The target is a DUF5395 family protein from Rhodospirillales, possibly a single domain of it: MKSDIDMIISHDGEKWIARNDSIAVEGRSFPELDANLVESLRESGRYDGSRLTVFMGFDITTIPSWIHQYAPHYFNRYVHVDV

The starting binder is a nanobody, numbered sequentially rather than by an antibody scheme: QVQLVESGGGLVQPGGSLRLSCAASGSISGVLRRGWYRQAPGKQRELVAHIFGGGGTNYADSVKGRFTISRDNAKNTVYLQMNSLKPEDTAVYYCNELKIESESPDGNDLTLKDSWGQGTQVTVSS

Computed backbone of the complex, before any changes:
């Protein structure tokens, strides 16, 4: 799938973090993270009136190692937003 | 289509209070957050307060301690209690809802939709 914005998602034990060179957002849950992403994109002003696809690729180094073998569906996500 | 209807705006003296309401016509299912933004003449629209689907809240620094966001899910309504109002709070206040519009069967591909109300004027002036 094609994306307009690529981000790396990780978890620090308390919250989710999605980041790239331009943007960093956090949330205690995916709904909160996604809502904060939309706010960050709106505040940047770079994407007004655009339909964007955001890819959040999971940083495998931040998940518990025991999950690797039993959860092949890492928390990779596509989020489509109209800004 | 979701409709958001604001009410409760008006003219108030500094130090006064107002309570804004925002009634939504759509289902609460899939709502990530609802909240309030404001826009003063010549300025960009700015976040005032959000309430997330799980009940958590977030406030702009300029309103912390003075404004309280709350909700009534049975009435599909969000409220903004504004106390200790100052002239710099003068703006048009917009209700906003961010919601999952569609989701893939496996849950890893989401489309989000913003909806906005028409705005209600709050004027704080002596």
């Amino acid at each position: 799938m094609k994306s307009d914005i690529d981000m790396i998602i990780s978890h620090d034990g308390e919250k989710w973090i999605a980041r790239n060179d331009s943007i960093a957002v956090e949330g205690r849950s995916f709904p909160e993270l996604d809502a904060n992403l939309v706010e960050s994109l709106r505040e940047s002003g770079r994407y007004d009136g655009s339909r964007l696809t955001v890819f959040m690729g999971f940083d495998i180094t931040t998940i518990p190692s025991w999950i690797h073998q039993y959860a092949p569906h890492y928390f990779n996500r596509y989020v489509h937003v109209d800004v | 289509q979701v409709q958001l209807v604001e009410s409760g705006g008006g003219l108030v003296q500094p130090g006064g209070s107002l309570r804004l309401s925002c009634a939504a016509s759509g289902s609460i299912s899939g709502v990530l957050r609802r909240g309030w933004y404001r826009q003063a003449p010549g300025k960009q629209r700015e976040l005032v307060a959000h309430i997330f689907g799980g009940g958590g809240t977030n406030y702009a620094d300029s309103v912390k301690g003075r404004f309280t966001i709350s909700r009534d899910n049975a009435k599909n309504t969000v409220y903004l209690q504004m106390n200790s109002l100052k002239p710099e709070d003068t703006a048009v206040y917009y209700c906003n809802e961010l919601k999952i519009e569609s989701e893939s069967p496996d849950g890893n591909d989401l489309t989000l939709k913003d909806s906005w109300g028409q705005g209600t004027q709050v004027t704080v002036s002596s």

The site has two parts. The nanobody's CDR1, CDR2 and framework meet a helical stretch of the target from Pro31 to Arg42, while CDR3 pairs with the target's strand around Tyr78 and His80. The structures and binding effects described here, however believable, are computed and not measured. Each round edits the template, the best design so far.

What does Asp114→Thr do in CDR3?

The aspartate forms a salt bridge with the target's Arg42. With threonine, computed binding goes up, and this becomes the template. Thr114 hydrogen-bonds to the target's Arg42 and Asp82, with backbone bonds to Asp82 as well. A neutral hydroxyl probably suits a spot between opposite charges.

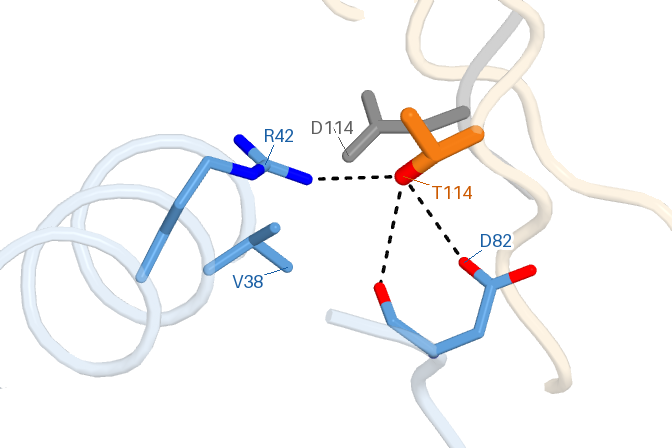
Asp114→Thr beside the target's Val38, Arg42 and Asp82, with the old side chain gray, the new one orange and target residues blue. Each close-up shows one of several predicted models, with close polar atoms joined by dashes; only those that persist from model to model count as bonds in the text.

How does Leu110→Val fare in CDR3?

The leucine's backbone hydrogen-bonds to the target's Tyr78 and His80. Predicted binding holds steady, so the template stays. Valine, a good strand former, keeps both bonds. Elsewhere, the binder's Leu112 gains contact with the target's Asp34, while its Phe52 leaves the target's Ala35.

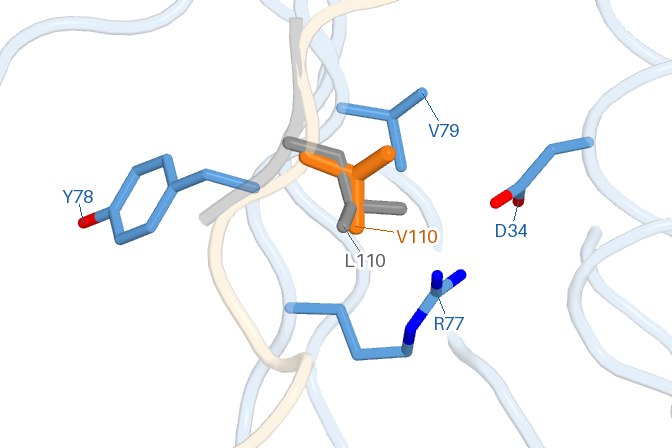
Leu110→Val with the target's Asp34, Arg77, Tyr78 and Val79.

What about Lys113→Ser, further along CDR3?

The lysine only grazes the target's Asp82. The variant is expected to be a much weaker binder and is dropped. It has no reliable placement on the target, a loss that so faint a contact does not explain.

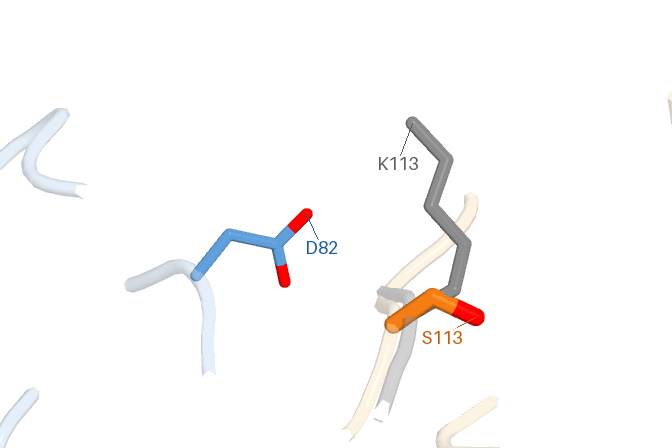
Lys113→Ser overlaid on the template's pose, near the target's Asp82.

What follows from Phe52→Trp in CDR2?

The phenylalanine rests against the target's Ala35. This edit is predicted to diminish binding sharply and is not kept. No convincing complex forms, perhaps because the larger ring cannot fit against the helix.

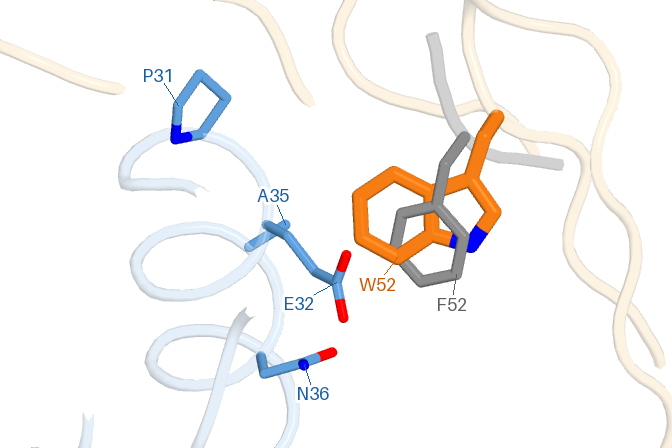
Phe52→Trp with the target's Pro31, Glu32, Ala35 and Asn36.

How does Ser29→Asp + Arg33→Ala + Glu103→Gln + Thr114→Asp turn out?

Ser29 in CDR1 and Glu103 in CDR3 make no lasting contact. Arg33 in CDR1 touches the target's Ala35 and forms a salt bridge with its Glu39, but lies near its like-charged Arg42. Thr114 bonds to the target's Arg42 and Asp82. Computed binding goes down steeply, and the template stands. The pose becomes uncertain. Undoing the threonine may contribute, but the edits cannot be separated.

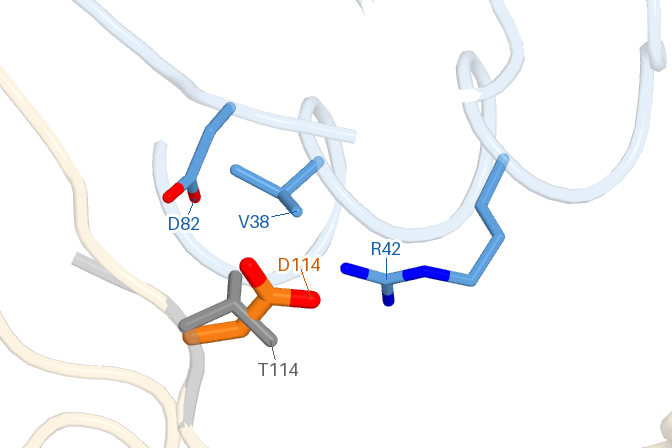
Thr114→Asp overlaid on the template's pose, with the target's Val38, Arg42 and Asp82.

What does Leu32→Ile bring to CDR1?

The leucine sits against the target's Pro31. The variant is expected to be a stronger binder and becomes the template. Isoleucine keeps that contact, while the binder's Arg33 loses touch with the target's Ala35. The contacts show no clear cause, though earlier branching of the side chain might steady the loop.

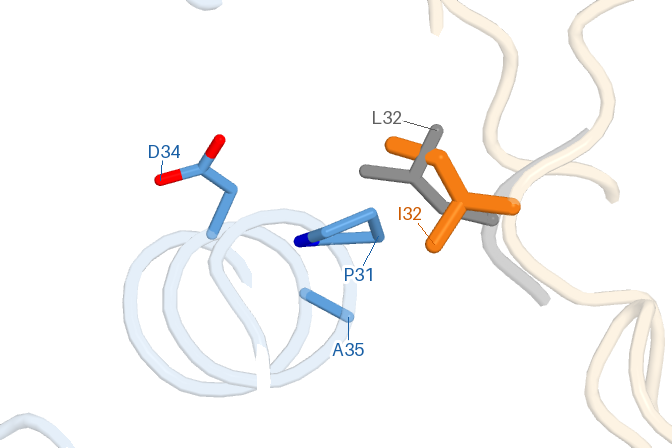
Leu32→Ile with the target's Pro31, Asp34 and Ala35.

What happens with Leu110→Asn?

This CDR3 leucine pairs its backbone with the target's Tyr78 and His80. Asparagine is predicted to diminish binding greatly and is discarded. The binder no longer docks with any certainty. Since valine is tolerated, the position probably needs a nonpolar side chain comfortable in a strand, and asparagine is polar and a poor strand former.

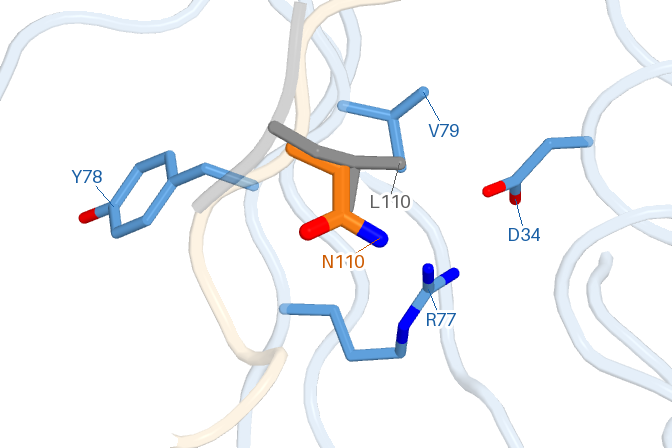
Leu110→Asn with the target's Asp34, Arg77, Tyr78 and Val79.

Where does His50→Arg in CDR2 lead?

The histidine hardly reaches the target's Glu39. The edit is predicted to boost binding and joins the template. Arg50 hydrogen-bonds to the target's Asn36. Its length likely brings hydrogen-bond donors within reach of the helix, and its charge may suit that acidic surface.

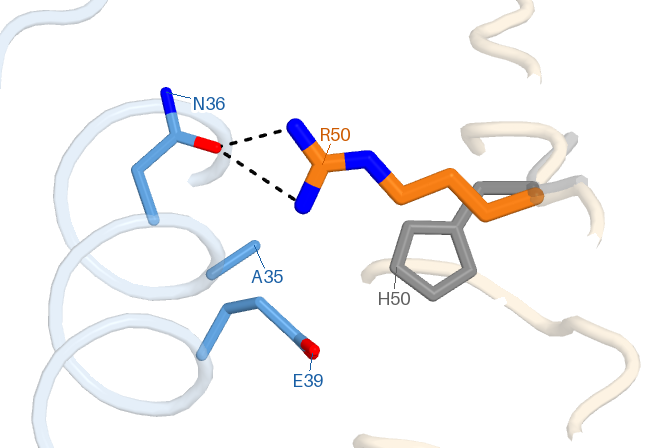
His50→Arg with the target's Ala35, Asn36 and Glu39.

And Asn58→Arg, also in CDR2?

The asparagine has no stable contact with the target. Computed binding goes down, so the template is unchanged. Arg58 does form a salt bridge with the target's Glu32, so the contacts leave the decline unexplained. One possibility is too much positive charge alongside the binder's Arg33 and Arg50.

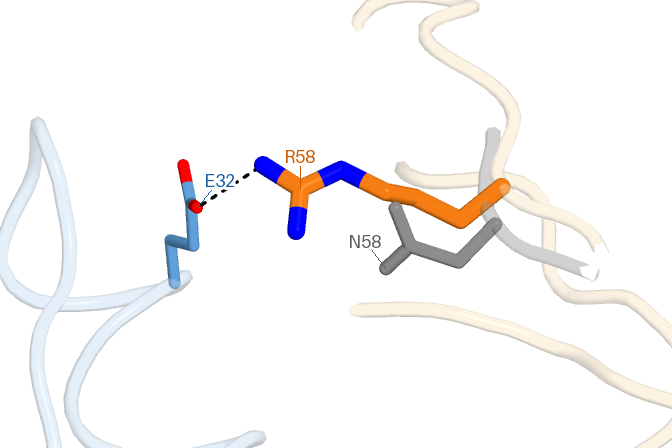
Asn58→Arg with the target's Glu32.

What comes of Ile28→Ser + Arg33→Glu + Asn58→Arg + Leu110→Val?

Ile28 in CDR1 and Asn58 make no lasting contact, Arg33 lies near the target's positive Arg42, and Leu110 pairs with the target's strand. The combination is expected to be a stronger binder, and all four edits enter the template.

Ser28 stays clear of the target and Val110 keeps the strand pairing. Glu33 rests on the target's Ala35, and Arg58 forms a salt bridge with its Glu32. The binder's Tyr37 now leans on the target's Arg42, and Arg50 adds contacts with the target's Glu39 and Ala35 backbone, while Phe52 leaves the target's Glu32. Alone, Arg58 was unfavorable and Val110 neutral. Removing the positive charge at 33 may ease repulsion and accommodate Arg58, but no variant isolates that edit.

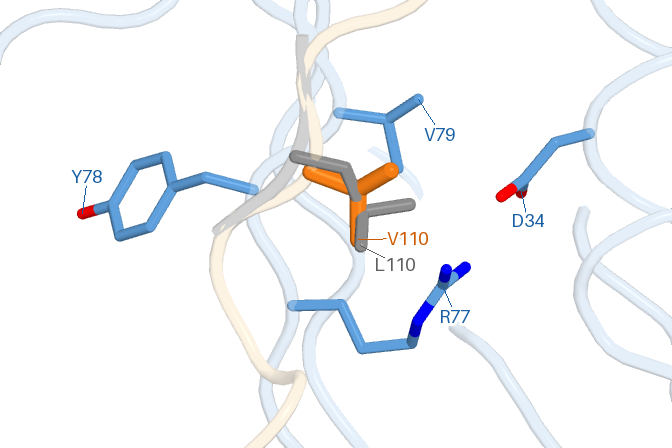
Leu110→Val with the target's Asp34, Arg77, Tyr78 and Val79.

What is the effect of Gly54→Asn in CDR2?

The glycine makes no consistent contact. Computed binding is essentially unchanged, and the template keeps glycine. Asn54 merely brushes the target's Arg28, probably too lightly to matter.

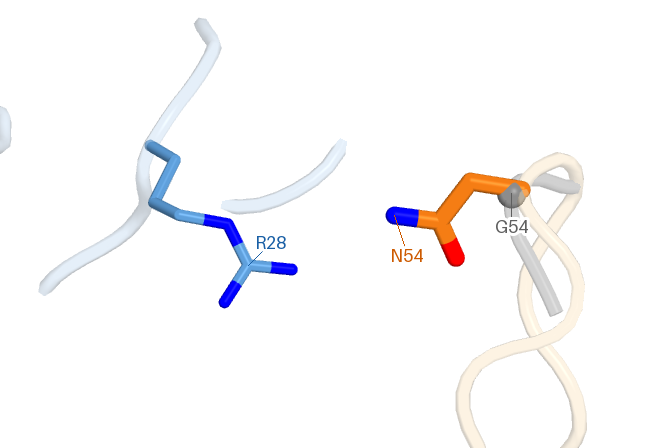
Gly54→Asn with the target's Arg28.

How does Phe52→Leu compare?

The CDR2 ring lies against the target's Ala35. The variant is expected to bind about equally well and is not adopted. Leu52 touches the target's Glu32 instead. The binder's Arg50 and Arg58 gain salt bridges to the target's Glu39, but Glu33 comes near that like charge, Tyr37 loses its hold on it, and Arg50 loses its bond to the target's Ala35 backbone. Gains and losses seem to cancel. The position apparently accepts a smaller nonpolar group more readily than a larger one.

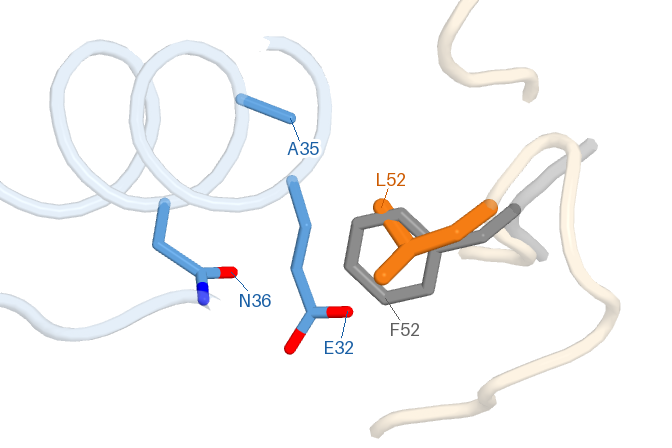
Phe52→Leu with the target's Glu32, Ala35 and Asn36.

What results from Val31→Ile + Ile32→Leu + Arg50→His + Thr114→Asp?

Val31 in CDR1 has no steady partner. Ile32 touches the target's Pro31, Arg50 engages its Ala35, Asn36 and Glu39, and Thr114 bonds to its Arg42 and Asp82. The set is predicted to diminish binding severely and is rejected. No dependable pose emerges. Three edits reverse earlier gains, a likely cause, though their shares are unknown.

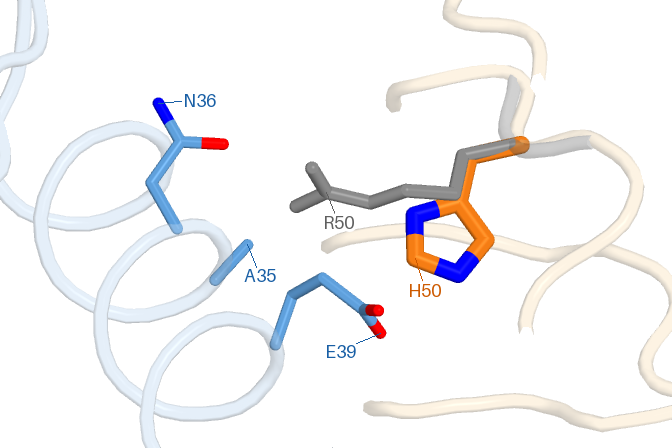
Arg50→His overlaid on the template's pose, with the target's Ala35, Asn36 and Glu39.

How about Arg58→Pro + Asn108→Asp + Val110→Trp + Lys113→Thr?

Arg58 forms a salt bridge with the target's Glu32. In CDR3, Asn108 and Val110 pair with the target's strand, and Lys113 skims its Asp82. Computed binding goes down a long way, and none of the edits is kept. The complex cannot be modelled with confidence. Proline could distort the binder's own strand and tryptophan could crowd the pairing, but neither is tested alone.

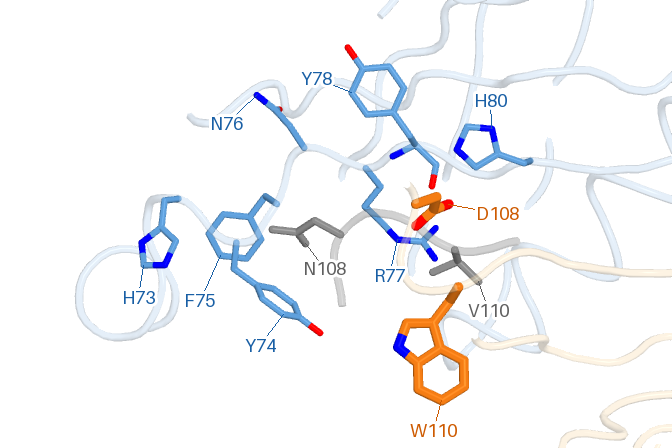
Val110→Trp + Asn108→Asp overlaid on the template's pose, with target residues including Phe75, Asn76, Arg77, Tyr78 and His80.

What does Gly54→Asp + Asp109→Tyr + Val110→Leu + Thr114→Asp do?

Gly54 has no steady contact. In CDR3, Asp109 hydrogen-bonds to the target's His80, Val110 pairs with its strand, and Thr114 bonds to its Arg42 and Asp82. This variant is expected to be a far weaker binder, so the template remains.

Asp54 finds no partner, and Tyr109 trades the His80 bond for contact with the target's Tyr78. Leu110 keeps the pairing and touches the target's Val79, while Asp114 engages the target's Arg42, Tyr47 and Asp82 backbone. The binder's Leu47 and Leu112 lose contact with the target's Glu39 and Asp34, respectively. The lost His80 bond and an acid near Asp82 are plausible causes, and the added contacts evidently do not compensate.

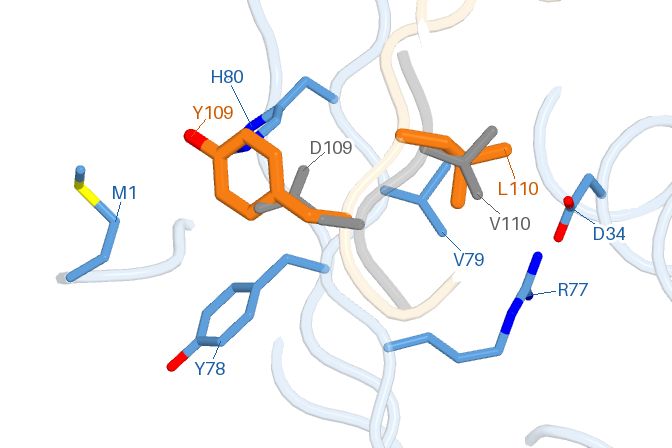
Val110→Leu + Asp109→Tyr with target residues including Tyr78, Val79 and His80.

What happens on making Leu112→Gln in CDR3?

The leucine nestles against the target's Asp34, Val79 and Val81, and its backbone bonds to the target's His80. Glutamine is predicted to diminish binding drastically and is set aside. The pose shifts, leaving Gln112 against the target's Val81 and Asp82. The binder's Ile32 moves from the target's Pro31 to Val38, Glu33 forms a salt bridge with the target's Arg42, and Tyr37 loses the target's Glu39. Leucine likely anchors the binder between helix and strand, in a largely nonpolar spot unsuited to an amide.

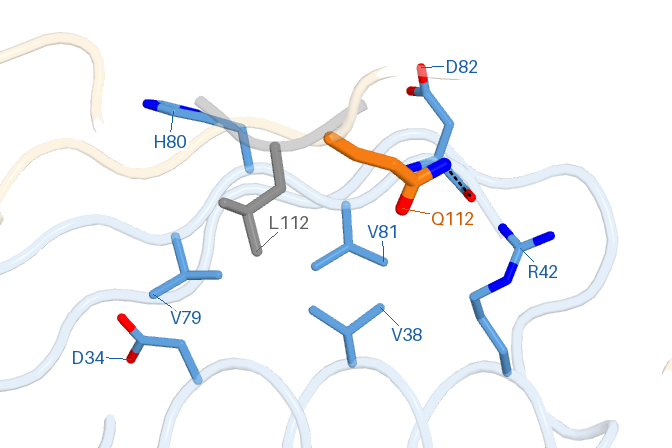
Leu112→Gln with target residues including Asp34, Val79, His80, Val81 and Asp82.

And what of Lys99→Arg in CDR3?

The lysine has no regular contact with the target. Computed binding stays level, and the template keeps lysine. Arginine makes no contact either and preserves the charge, which probably explains the indifference.

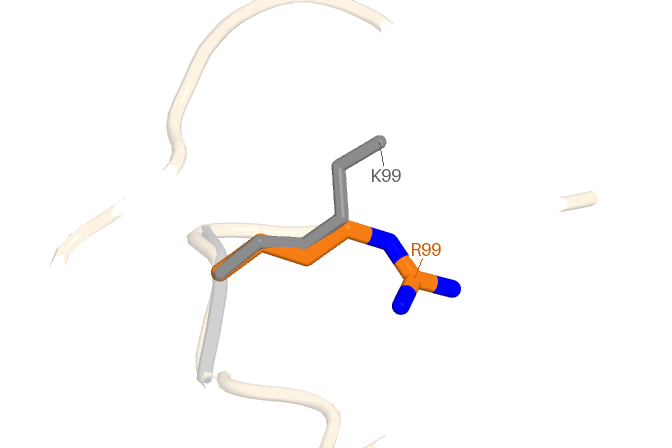
Lys99→Arg, with no target residue near enough to draw.

Which design comes out best?

The round 10 template is expected to be a much stronger binder than the start, with a confidently modelled interface. It carries Ile28→Ser + Leu32→Ile + Arg33→Glu + His50→Arg + Asn58→Arg + Leu110→Val + Asp114→Thr: QVQLVESGGGLVQPGGSLRLSCAASGSSSGVIERGWYRQAPGKQRELVARIFGGGGTRYADSVKGRFTISRDNAKNTVYLQMNSLKPEDTAVYYCNELKIESESPDGNDVTLKTSWGQGTQVTVSS

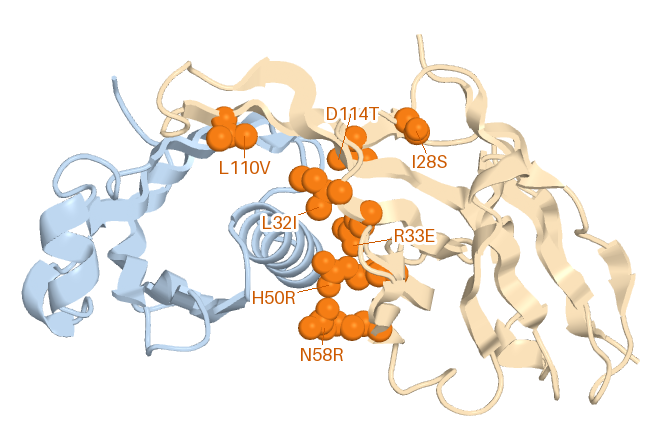
The final complex, with the target pale blue, the binder pale orange and side chains that differ from the start as orange spheres.

What does this target want from a binder?

Along the target's strand, the predictions favor backbone pairing through binder positions 108, 110 and 112, with valine or leucine at 110 and leucine at 112. Threonine is preferred at 114, between the target's Arg42 and Asp82. Lys113 is worth retaining despite its faint contact.

Against the helix, they favor Ile32 on the target's Pro31, phenylalanine or leucine at 52, and Arg50 reaching the target's Asn36. The best design also keeps framework Tyr37 bonded to the target's Glu39 and Arg42. Glu33 and Arg58 are supported only as part of a combination.

They argue against polar amides at 110 or 112, tryptophan at 52, serine at 113, and assuming that an extra salt bridge will raise predicted affinity.